# Stepwise mutation of a nanobody against an ABM domain-containing protein

The target was an ABM domain-containing protein, with the sequence: MFVICNRIPVAKGHEAEFERLFLERDDSQSQHPLKSFPGFIRNDILRPTREEPYVVLTYWDSKEDFEAWTNSESFREAHRGRGRSEIFAGHPNLEIHEVIKSVVRA

The starting nanobody, numbered sequentially along its chain, was: QVQLQESGGGLVQAGGSLRLSCAASGSGFRVLQWTWYRQAPGKQREWVATMDPGGITVYASSVEGRFTLSRDNAKNTVYLQMNSLKPEDTAVYYCNLKTWEGEYWGQGTQVTVSS

Predicted starting complex, target first:
Amino acid sequence: MFVICNRIPVAKGHEAEFERLFLERDDSQSQHPLKSFPGFIRNDILRPTREEPYVVLTYWDSKEDFEAWTNSESFREAHRGRGRSEIFAGHPNLEIHEVIKSVVRA
Amino acid sequence: QVQLQESGGGLVQAGGSLRLSCAASGSGFRVLQWTWYRQAPGKQREWVATMDPGGITVYASSVEGRFTLSRDNAKNTVYLQMNSLKPEDTAVYYCNLKTWEGEYWGQGTQVTVSS
């Protein structure tokens, strides 16, 4: 299991616009398009509580499943209209980690 | 191992255009992000533009509308089309490539915009 961590610096005063573009599309339906994509496990969108960037975590069964998604029409549709430069304080920084231990509440 | 070759820099008049290229050579790597940075003499390096794995582009506000990032996946090459150049765009431009296997930097290419 891999997690793709995208650290997104959002310009001060643009937080609401960022959240509108990234959250509204994810909450618009009972079935998120990503939920049915092969190998998808979980998506979390983290709002900073201090000066940190926003963080988008996406969990996948394999690297190949993530790559298939980024090359899909589903991915292109999900990212349509998200490229507005004034909302970003810096470049999105993508990190990849293998999950080696998980603990969840019962 | 991956090596980056930048090209396309040079001297241009204000209002002119240049196209920078960054070609990755080597094998066994899978592209995640391309990023261009620039650094003018005596200044800190600044972000210019980024392309994510799906080809989504994000630009610094200072260059949005004038610069366009594109790629050729068959050649493992990213391009920066720079239009309506200004003297303040004068800098060394650096290519950065993040892959699943590692992160790599080019040596830089000089862009000089004269008035």
């Amino acid at each position: 299991m891999f997690v793709i961590c995208n650290r997104i610096p959002v310009a001060k005063g643009h937080e609401a616009e960022f959240e509108r573009l990234f959250l509204e599309r994810d909450d618009s339906q009972s079935q998120h398009p990503l939920k049915s994509f092969p190998g998808f496990i979980r998506n979390d969108i983290l709002r900073p509580t201090r000066e940190e960037p926003y963080v988008v975590l996406t969990y996948w069964d394999s690297k190949e499943d993530f790559e298939a998604w980024t090359n899909s029409e589903s991915f292109r549709e999900a990212h349509r209209g998200r490229g507005r430069s004034e909302i970003f304080a810096g470049h999105p920084n993508l990190e990849i980690h293998e999950v080696i231990k998980s603990v969840v509440r019962a | 191992q991956v090596q980056l070759q930048e090209s396309g820099g040079g001297l241009v008049q204000a209002g002119g255009s240049l196209r920078l290229s960054c070609a990755a050579s080597g094998s066994g790597f899978r592209v995640l992000q391309w990023t261009w940075y620039r650094q003018a003499p005596g200044k800190q390096r600044e972000w210019v533009a980024t392309m994510d794995p799906g080809g989504i582009t994000v630009y610094a506000s200072s260059v949005e509308g004038r610069f366009t990032l594109s790629r050729d996946n068959a050649k493992n090459t990213v391009y920066l089309q720079m239009n309506s150049l200004k003297p303040e765009d004068t800098a060394v431009y650096y290519c950065n490539l993040k892959t699943w296997e590692g992160e790599y930097w080019g040596q830089g290419t000089q862009v000089t915009v004269s008035s």

All structures and outcomes described here were computed, and none was confirmed by experiment.

1. Applied to the starting design, p.Trp100Tyr was predicted to favor binding. In the binder's CDR3, Trp100 had rested against target Ile4, Lys63, Phe66, Glu67 and Ile96 and hydrogen-bonded to Glu67. The smaller tyrosine ring kept only Lys63, Phe66 and Ile96, so the contacts did not explain the gain. This variant became the best design so far.

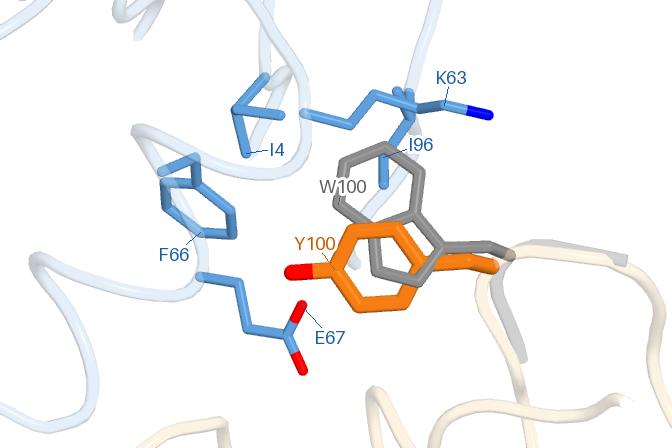
The p.Trp100Tyr site with target Lys63, Phe66, Glu67 and Ile96, showing the old side chain in gray, the new in orange and target residues in blue. Only one of the repeated predictions is pictured each time, with dashes for its possible hydrogen bonds; a bond that most other predictions lack is treated as absent in the text.

2. Relative to the best design so far, p.Leu32Ile + p.Gly54Pro was predicted to be highly detrimental to binding. In CDR1, Ile32 retained leucine's contact with target Leu94 but not Ile96. In CDR2, Gly54 had only grazed the target, whereas proline pressed against its Phe75 and Arg76. Binder Pro53 lost target Leu94 and binder Ile56 lost target Phe75, suggesting that the rigid proline disturbed its neighbors. Neither mutation was kept.

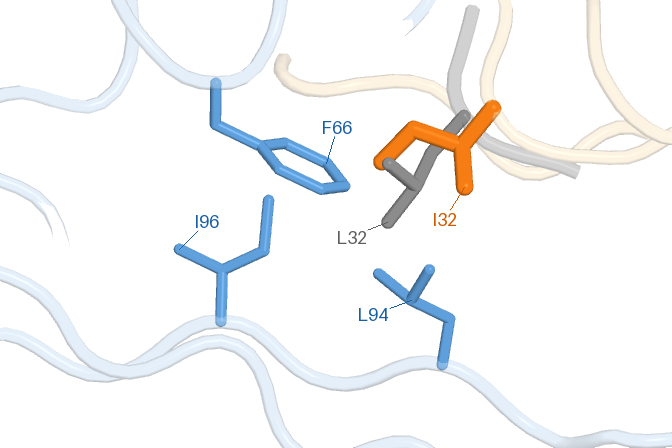
The p.Leu32Ile site with target Phe66, Leu94 and Ile96.

3. For the binder in complex with the target, p.Arg30Asn + p.Leu32Arg was modelled as a strongly affinity-reducing change. In CDR1, Arg30 had formed salt bridges with target Glu64 and Glu67, despite lying near target Lys63, and Leu32 had covered target Leu94 and Ile96. The variant could not be placed reliably on the target, leaving its contacts unknown. Removing salt bridges and bringing a charge to a hydrophobic patch were both plausible costs, and the pair was discarded.

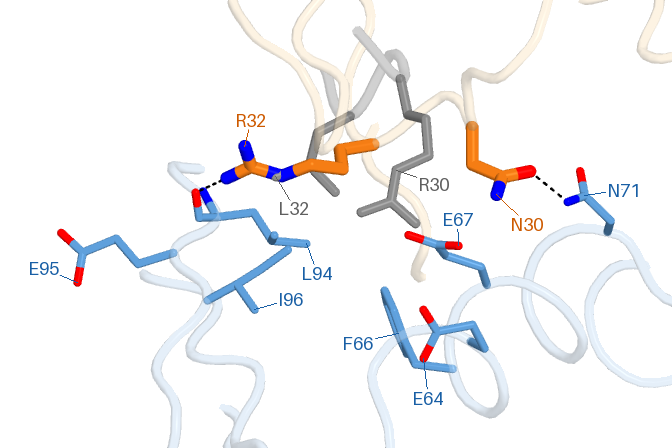
The p.Arg30Asn + p.Leu32Arg sites with target Glu64, Glu67, Leu94 and Ile96.

4. Applied to the best design so far, p.Asp52Tyr + p.Gly54Asp was computed to disfavor binding strongly. Both CDR2 positions had been marginal to the interface, but Tyr52 now lay against target Pro92 and Leu94, and Asp54 against target Phe75. Meanwhile, binder Ile56 lost Phe75 and binder Val58 lost Pro92. The new side chains may have displaced better-suited hydrophobic partners of those target residues, and they were not retained.

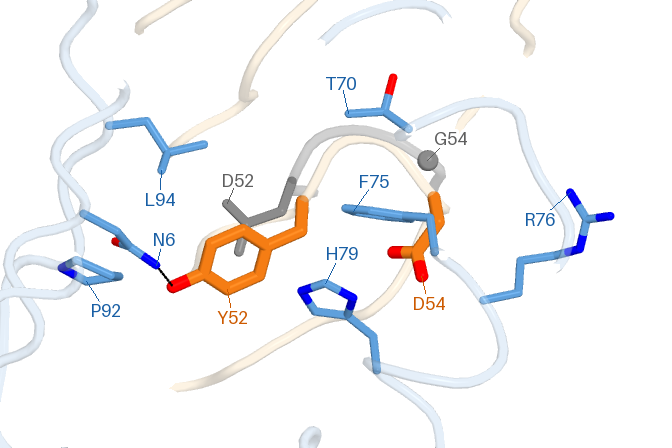
The p.Asp52Tyr + p.Gly54Asp sites with target Phe75, Pro92 and Leu94.

5. The pair p.Lys98Val + p.Tyr100Phe was expected to be very detrimental to binding, relative to the best design so far. In CDR3, Lys98 had hydrogen-bonded to target Asn93 and the backbone of Leu94, which the short, nonpolar valine side chain could not do. Phe100 preserved tyrosine's packing and added target Glu67, but binder Gln33 and Pro53 lost their hold on target Leu94. Weaker anchoring to this target strand seemed the likelier cause, although neither mutation was tested alone. Both were dropped.

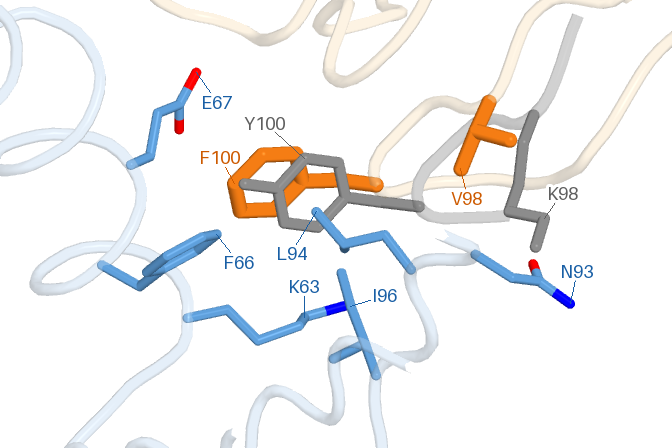
The p.Lys98Val + p.Tyr100Phe sites with target Phe66, Asn93, Leu94 and Ile96.

6. In the modelled complex, p.Asp52Gln + p.Tyr59Pro was an affinity-enhancing change. In CDR2, Asp52 had scarcely reached target Pro92, whereas the longer, neutral glutamine packed against it and hydrogen-bonded to target Asn6. Position 59 only brushed target Ser85 before and after. Binder Pro53 gained target Phe66, while binder Gln33 stopped packing against target Leu94. The amide's reach offered a plausible explanation, though the two mutations' shares were not separated. The variant became the best design so far.

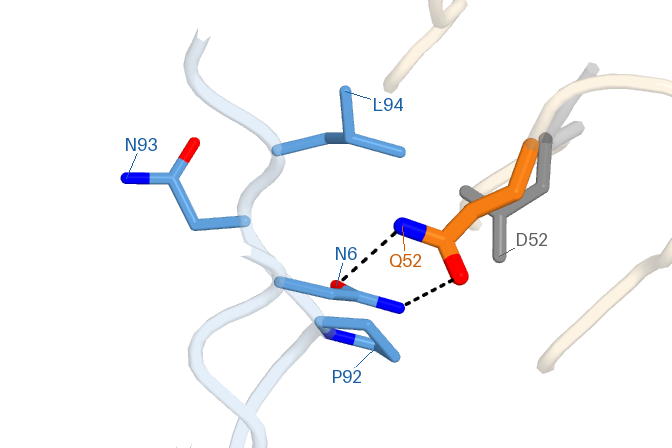
The p.Asp52Gln site with target Asn6, Pro92, Asn93 and Leu94.

7. Applied to that design, p.Pro59Asn was predicted to be binding-neutral. Asparagine, like proline, made only glancing contact with target Ser85. Binder Thr35 lost its packing against target His91, and binder Glu64 its hydrogen bond to target Ser85, at no evident cost. Proline itself therefore seemed inessential at this peripheral position, but it stayed in the design.

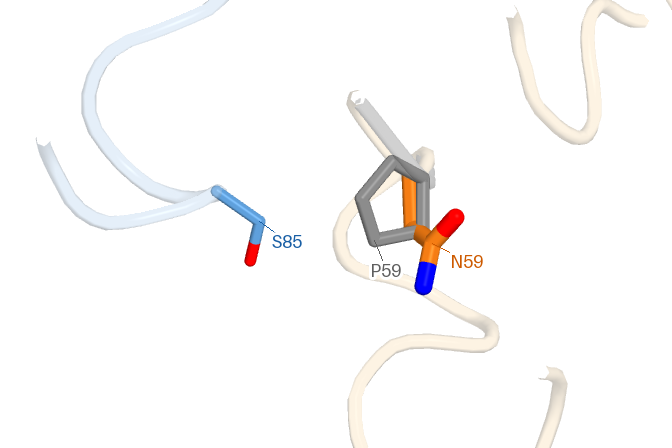
The p.Pro59Asn site with target Ser85.

8. Relative to the best design so far, p.Thr50Gln was expected to be neutral for binding. In CDR2, Thr50 had hardly met target His91 and Pro92. Glutamine packed against His91 and hydrogen-bonded to it and to the Pro92 backbone. However, binder Gln33 lost its bonds to the target backbone at Pro92 and Leu94, and binder Thr35 lost His91. One set of polar contacts appeared to have been traded for another, and Thr50 was kept.

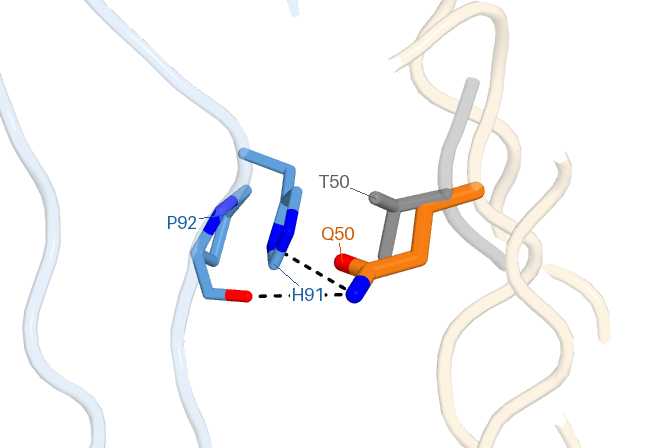
The p.Thr50Gln site with target His91 and Pro92.

9. For the bound nanobody, p.Gly54Tyr + p.Lys98His was computed to be a sharply affinity-reducing change. Tyr54 spread over target Thr70, Asn71, Phe75 and Arg76 and hydrogen-bonded to Arg76, but binder Ile56 again lost Phe75. His98 kept the bond to the backbone of target Leu94 but not that to Asn93. The added surface apparently failed to compensate for the lost contacts, and the variant was set aside.

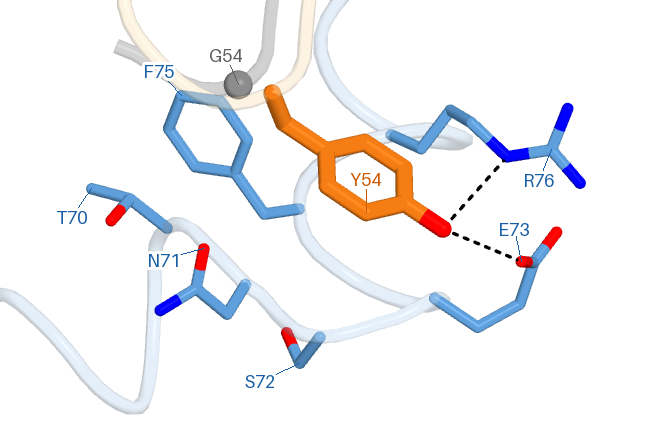
The p.Gly54Tyr site with target Thr70, Asn71, Phe75 and Arg76.

10. Applied to the best design so far, p.Glu101Thr + p.Glu103Thr was predicted to favor binding. Neither CDR3 position made persistent contact with the target, as glutamate or as threonine. Nearby, binder Tyr100 gained a hydrogen bond to target Glu67 and left Phe66, while binder Leu32 and Gln52 lost target Ile96 and Pro92, respectively. Removing negative charge may have shifted the loop or eased its approach to the target's glutamates, but the contacts did not establish a cause. Both mutations were carried forward.

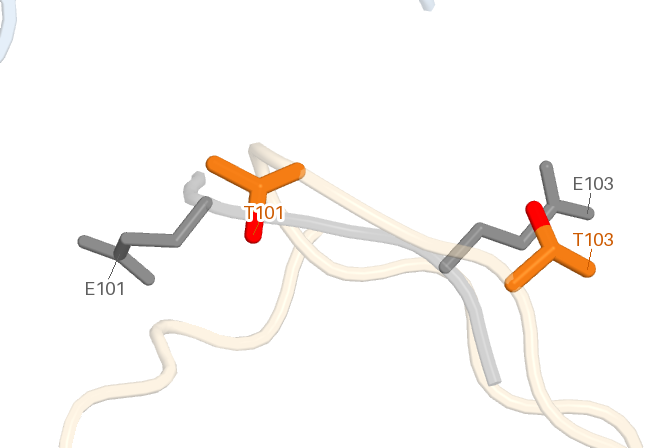
The p.Glu101Thr + p.Glu103Thr sites, with no target residue near enough to be drawn.

11. Compared with this design, p.Val58Ile + p.Lys98Gln was expected to be highly detrimental to binding. In CDR2, Ile58 met target Phe88 and Pro92, as valine had. Gln98 bonded to the backbone of target Leu94 but not to Asn93, and the hydrogen bonds from binder Gln33 to target Leu94 and binder Tyr100 to target Glu67 disappeared. This suggested, without isolating it, a need for lysine's long, charged side chain. Neither mutation was adopted.

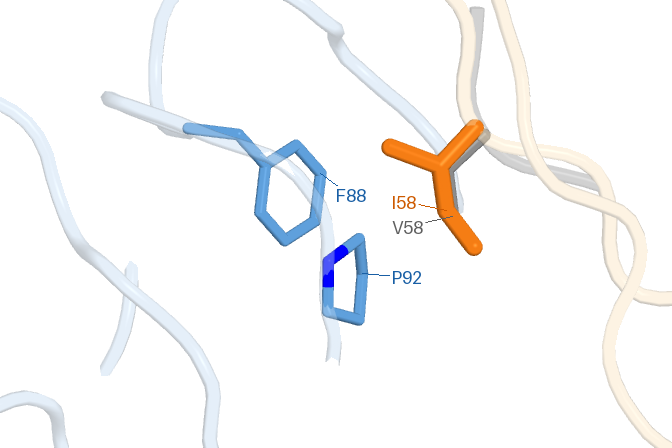
The p.Val58Ile site with target Phe88 and Pro92.

12. In the complex, p.Gln52Met + p.Lys98Glu was modelled as a strongly affinity-reducing change. Met52 exchanged the hydrogen bond to target Asn6 for nonpolar contact with Pro92 and Leu94. Glu98, with its charge reversed, had no stable partner on the target, and binder Tyr100 parted from target Glu67. Binder Glu64 also came close to the similarly charged target Glu86. The lost polar contacts probably outweighed the added packing, and the pair was discarded.

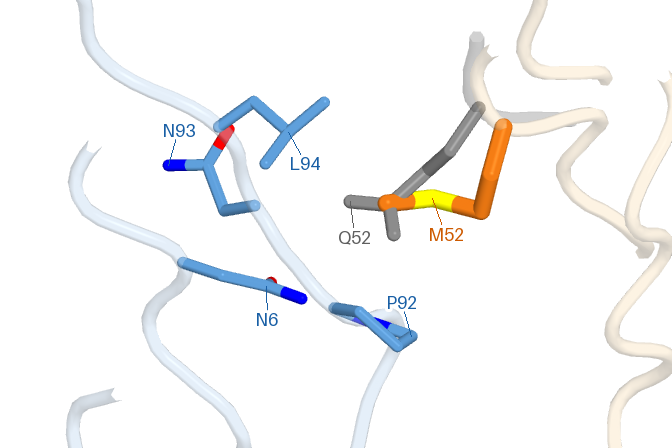
The p.Gln52Met site with target Asn6, Pro92 and Leu94.

13. Applied to the best design so far, p.Pro59Tyr + p.Tyr100Trp was computed to disfavor binding. Both mutations restored starting residues. Position 59 remained at the fringe of target Ser85, while Trp100 kept the hydrogen bond to target Glu67 and reached Ile4 and Phe66. Binder Thr35 lost target His91, but the contacts gave no clear explanation. The result agreed with steps 1 and 6, and Pro59 and Tyr100 remained.

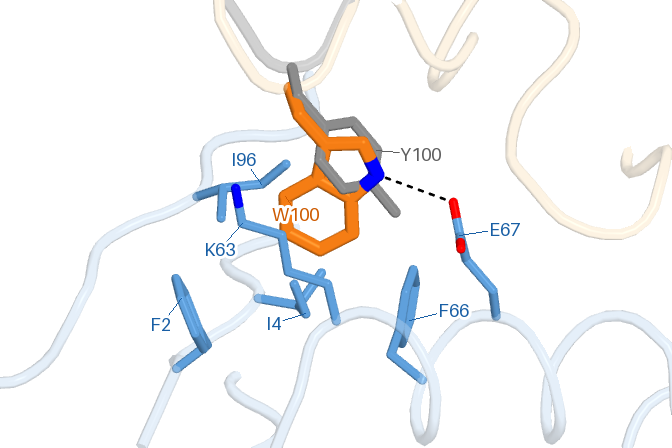
The p.Tyr100Trp site with target Ile4, Lys63, Phe66, Glu67 and Ile96.

14. Relative to the best design so far, p.Thr35Gln + p.Ile56Leu was predicted to be very detrimental to binding. In CDR1, Gln35 added a hydrogen bond to target His91, but binder Tyr37 stopped packing against that ring. In CDR2, Leu56 held target His79 and lost Phe75. The bonds from binder Gln52 to target Asn6 and binder Tyr100 to target Glu67 also vanished. Crowding at His91 or the altered branching at position 56 could have been responsible, and neither change was kept.

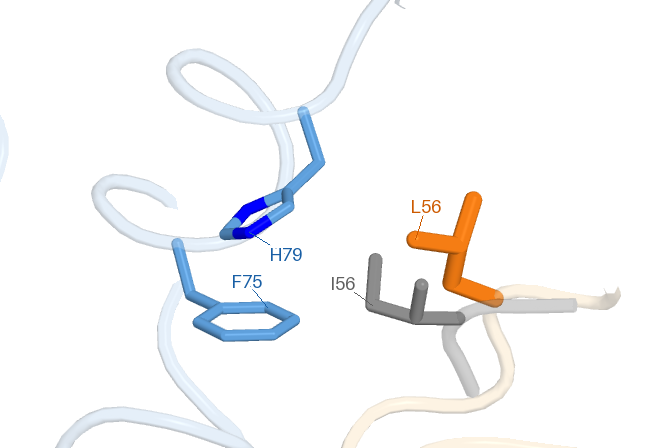
The p.Ile56Leu site with target Phe75 and His79.

15. For the bound nanobody, p.Ile56Tyr + p.Tyr100Phe was modelled as an affinity-reducing change. The bulkier Tyr56 lay against target His79 and Arg82 and no longer met Phe75. Phe100 gained target Phe66 but, lacking a hydroxyl, could not hydrogen-bond to Glu67. Binder Gln52 also lost its bond to target Asn6. Any of these losses might have mattered, and the best design so far was unchanged.

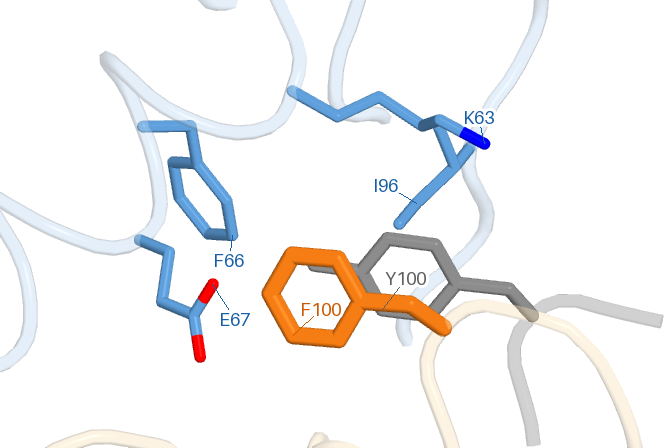
The p.Tyr100Phe site with target Lys63, Phe66, Glu67 and Ile96.

16. Applied to the best design so far, p.Gly54Gln + p.Ile56Ser was predicted to disfavor binding strongly. The small, polar Ser56 gave up isoleucine's contacts with target Phe75 and His79, while Gln54 settled against Phe75. The binder's hydrogen bonds to target Asn6 and Glu67 were lost as well. Reaching Phe75 from position 54 again seemed a poor substitute for Ile56, and the pair was dropped.

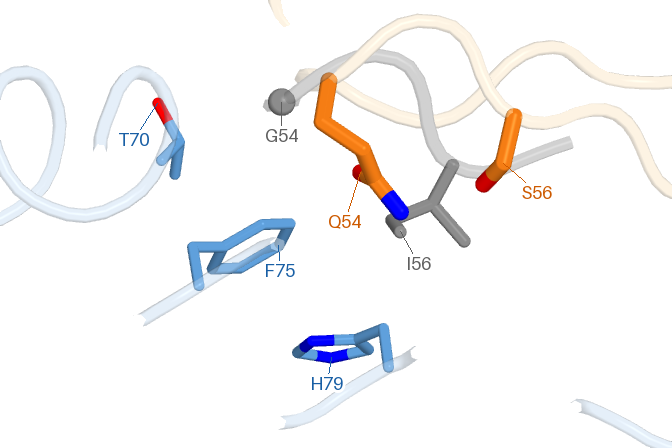
The p.Gly54Gln + p.Ile56Ser sites with target Thr70, Phe75 and His79.

The best design overall came from step 10 and carried p.Asp52Gln + p.Tyr59Pro + p.Trp100Tyr + p.Glu101Thr + p.Glu103Thr. It was predicted to bind far better than the starting nanobody, with a confidently modelled interface.

Its sequence was: QVQLQESGGGLVQAGGSLRLSCAASGSGFRVLQWTWYRQAPGKQREWVATMQPGGITVPASSVEGRFTLSRDNAKNTVYLQMNSLKPEDTAVYYCNLKTYTGTYWGQGTQVTVSS

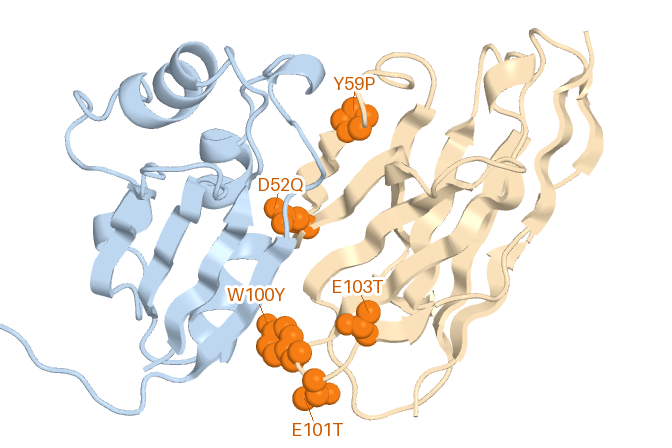
The whole final complex, with the target in pale blue, the binder in pale orange and the side chains that differ from the start as orange spheres.

Taken together, the predictions favored a binder that hydrogen-bonded along the target segment from His91 to Leu94. Binder Lys98 engaged Asn93 and the Leu94 backbone, binder Gln33 the backbone of Pro92 and Leu94, and binder Tyr37 engaged His91, against which binder Thr35 and Trp47 also packed. Hydrophobic binder residues accompanied these bonds: Leu32 on target Leu94, Pro53 on Phe66, Thr70 and Leu94, Ile56 on Phe75 and His79, and Val58 on Phe88 and Pro92. Binder Arg30 paired with target Glu64 and Glu67, and the binder's own Glu64 bonded to target Ser85.

The favored changes were tyrosine at binder position 100, offering a ring for packing and a hydroxyl for target Glu67; a neutral amide at 52 facing target Asn6, together with proline or asparagine at 59; and threonines in place of the glutamates at 101 and 103. The predictions argued against replacing binder Lys98, Ile56 or Leu32, or adding a side chain at Gly54, although each such change was tested only alongside another mutation. Above all, they discouraged extra bulk that gained contacts at the expense of existing hydrogen bonds or the fit of binder Ile56 against target Phe75.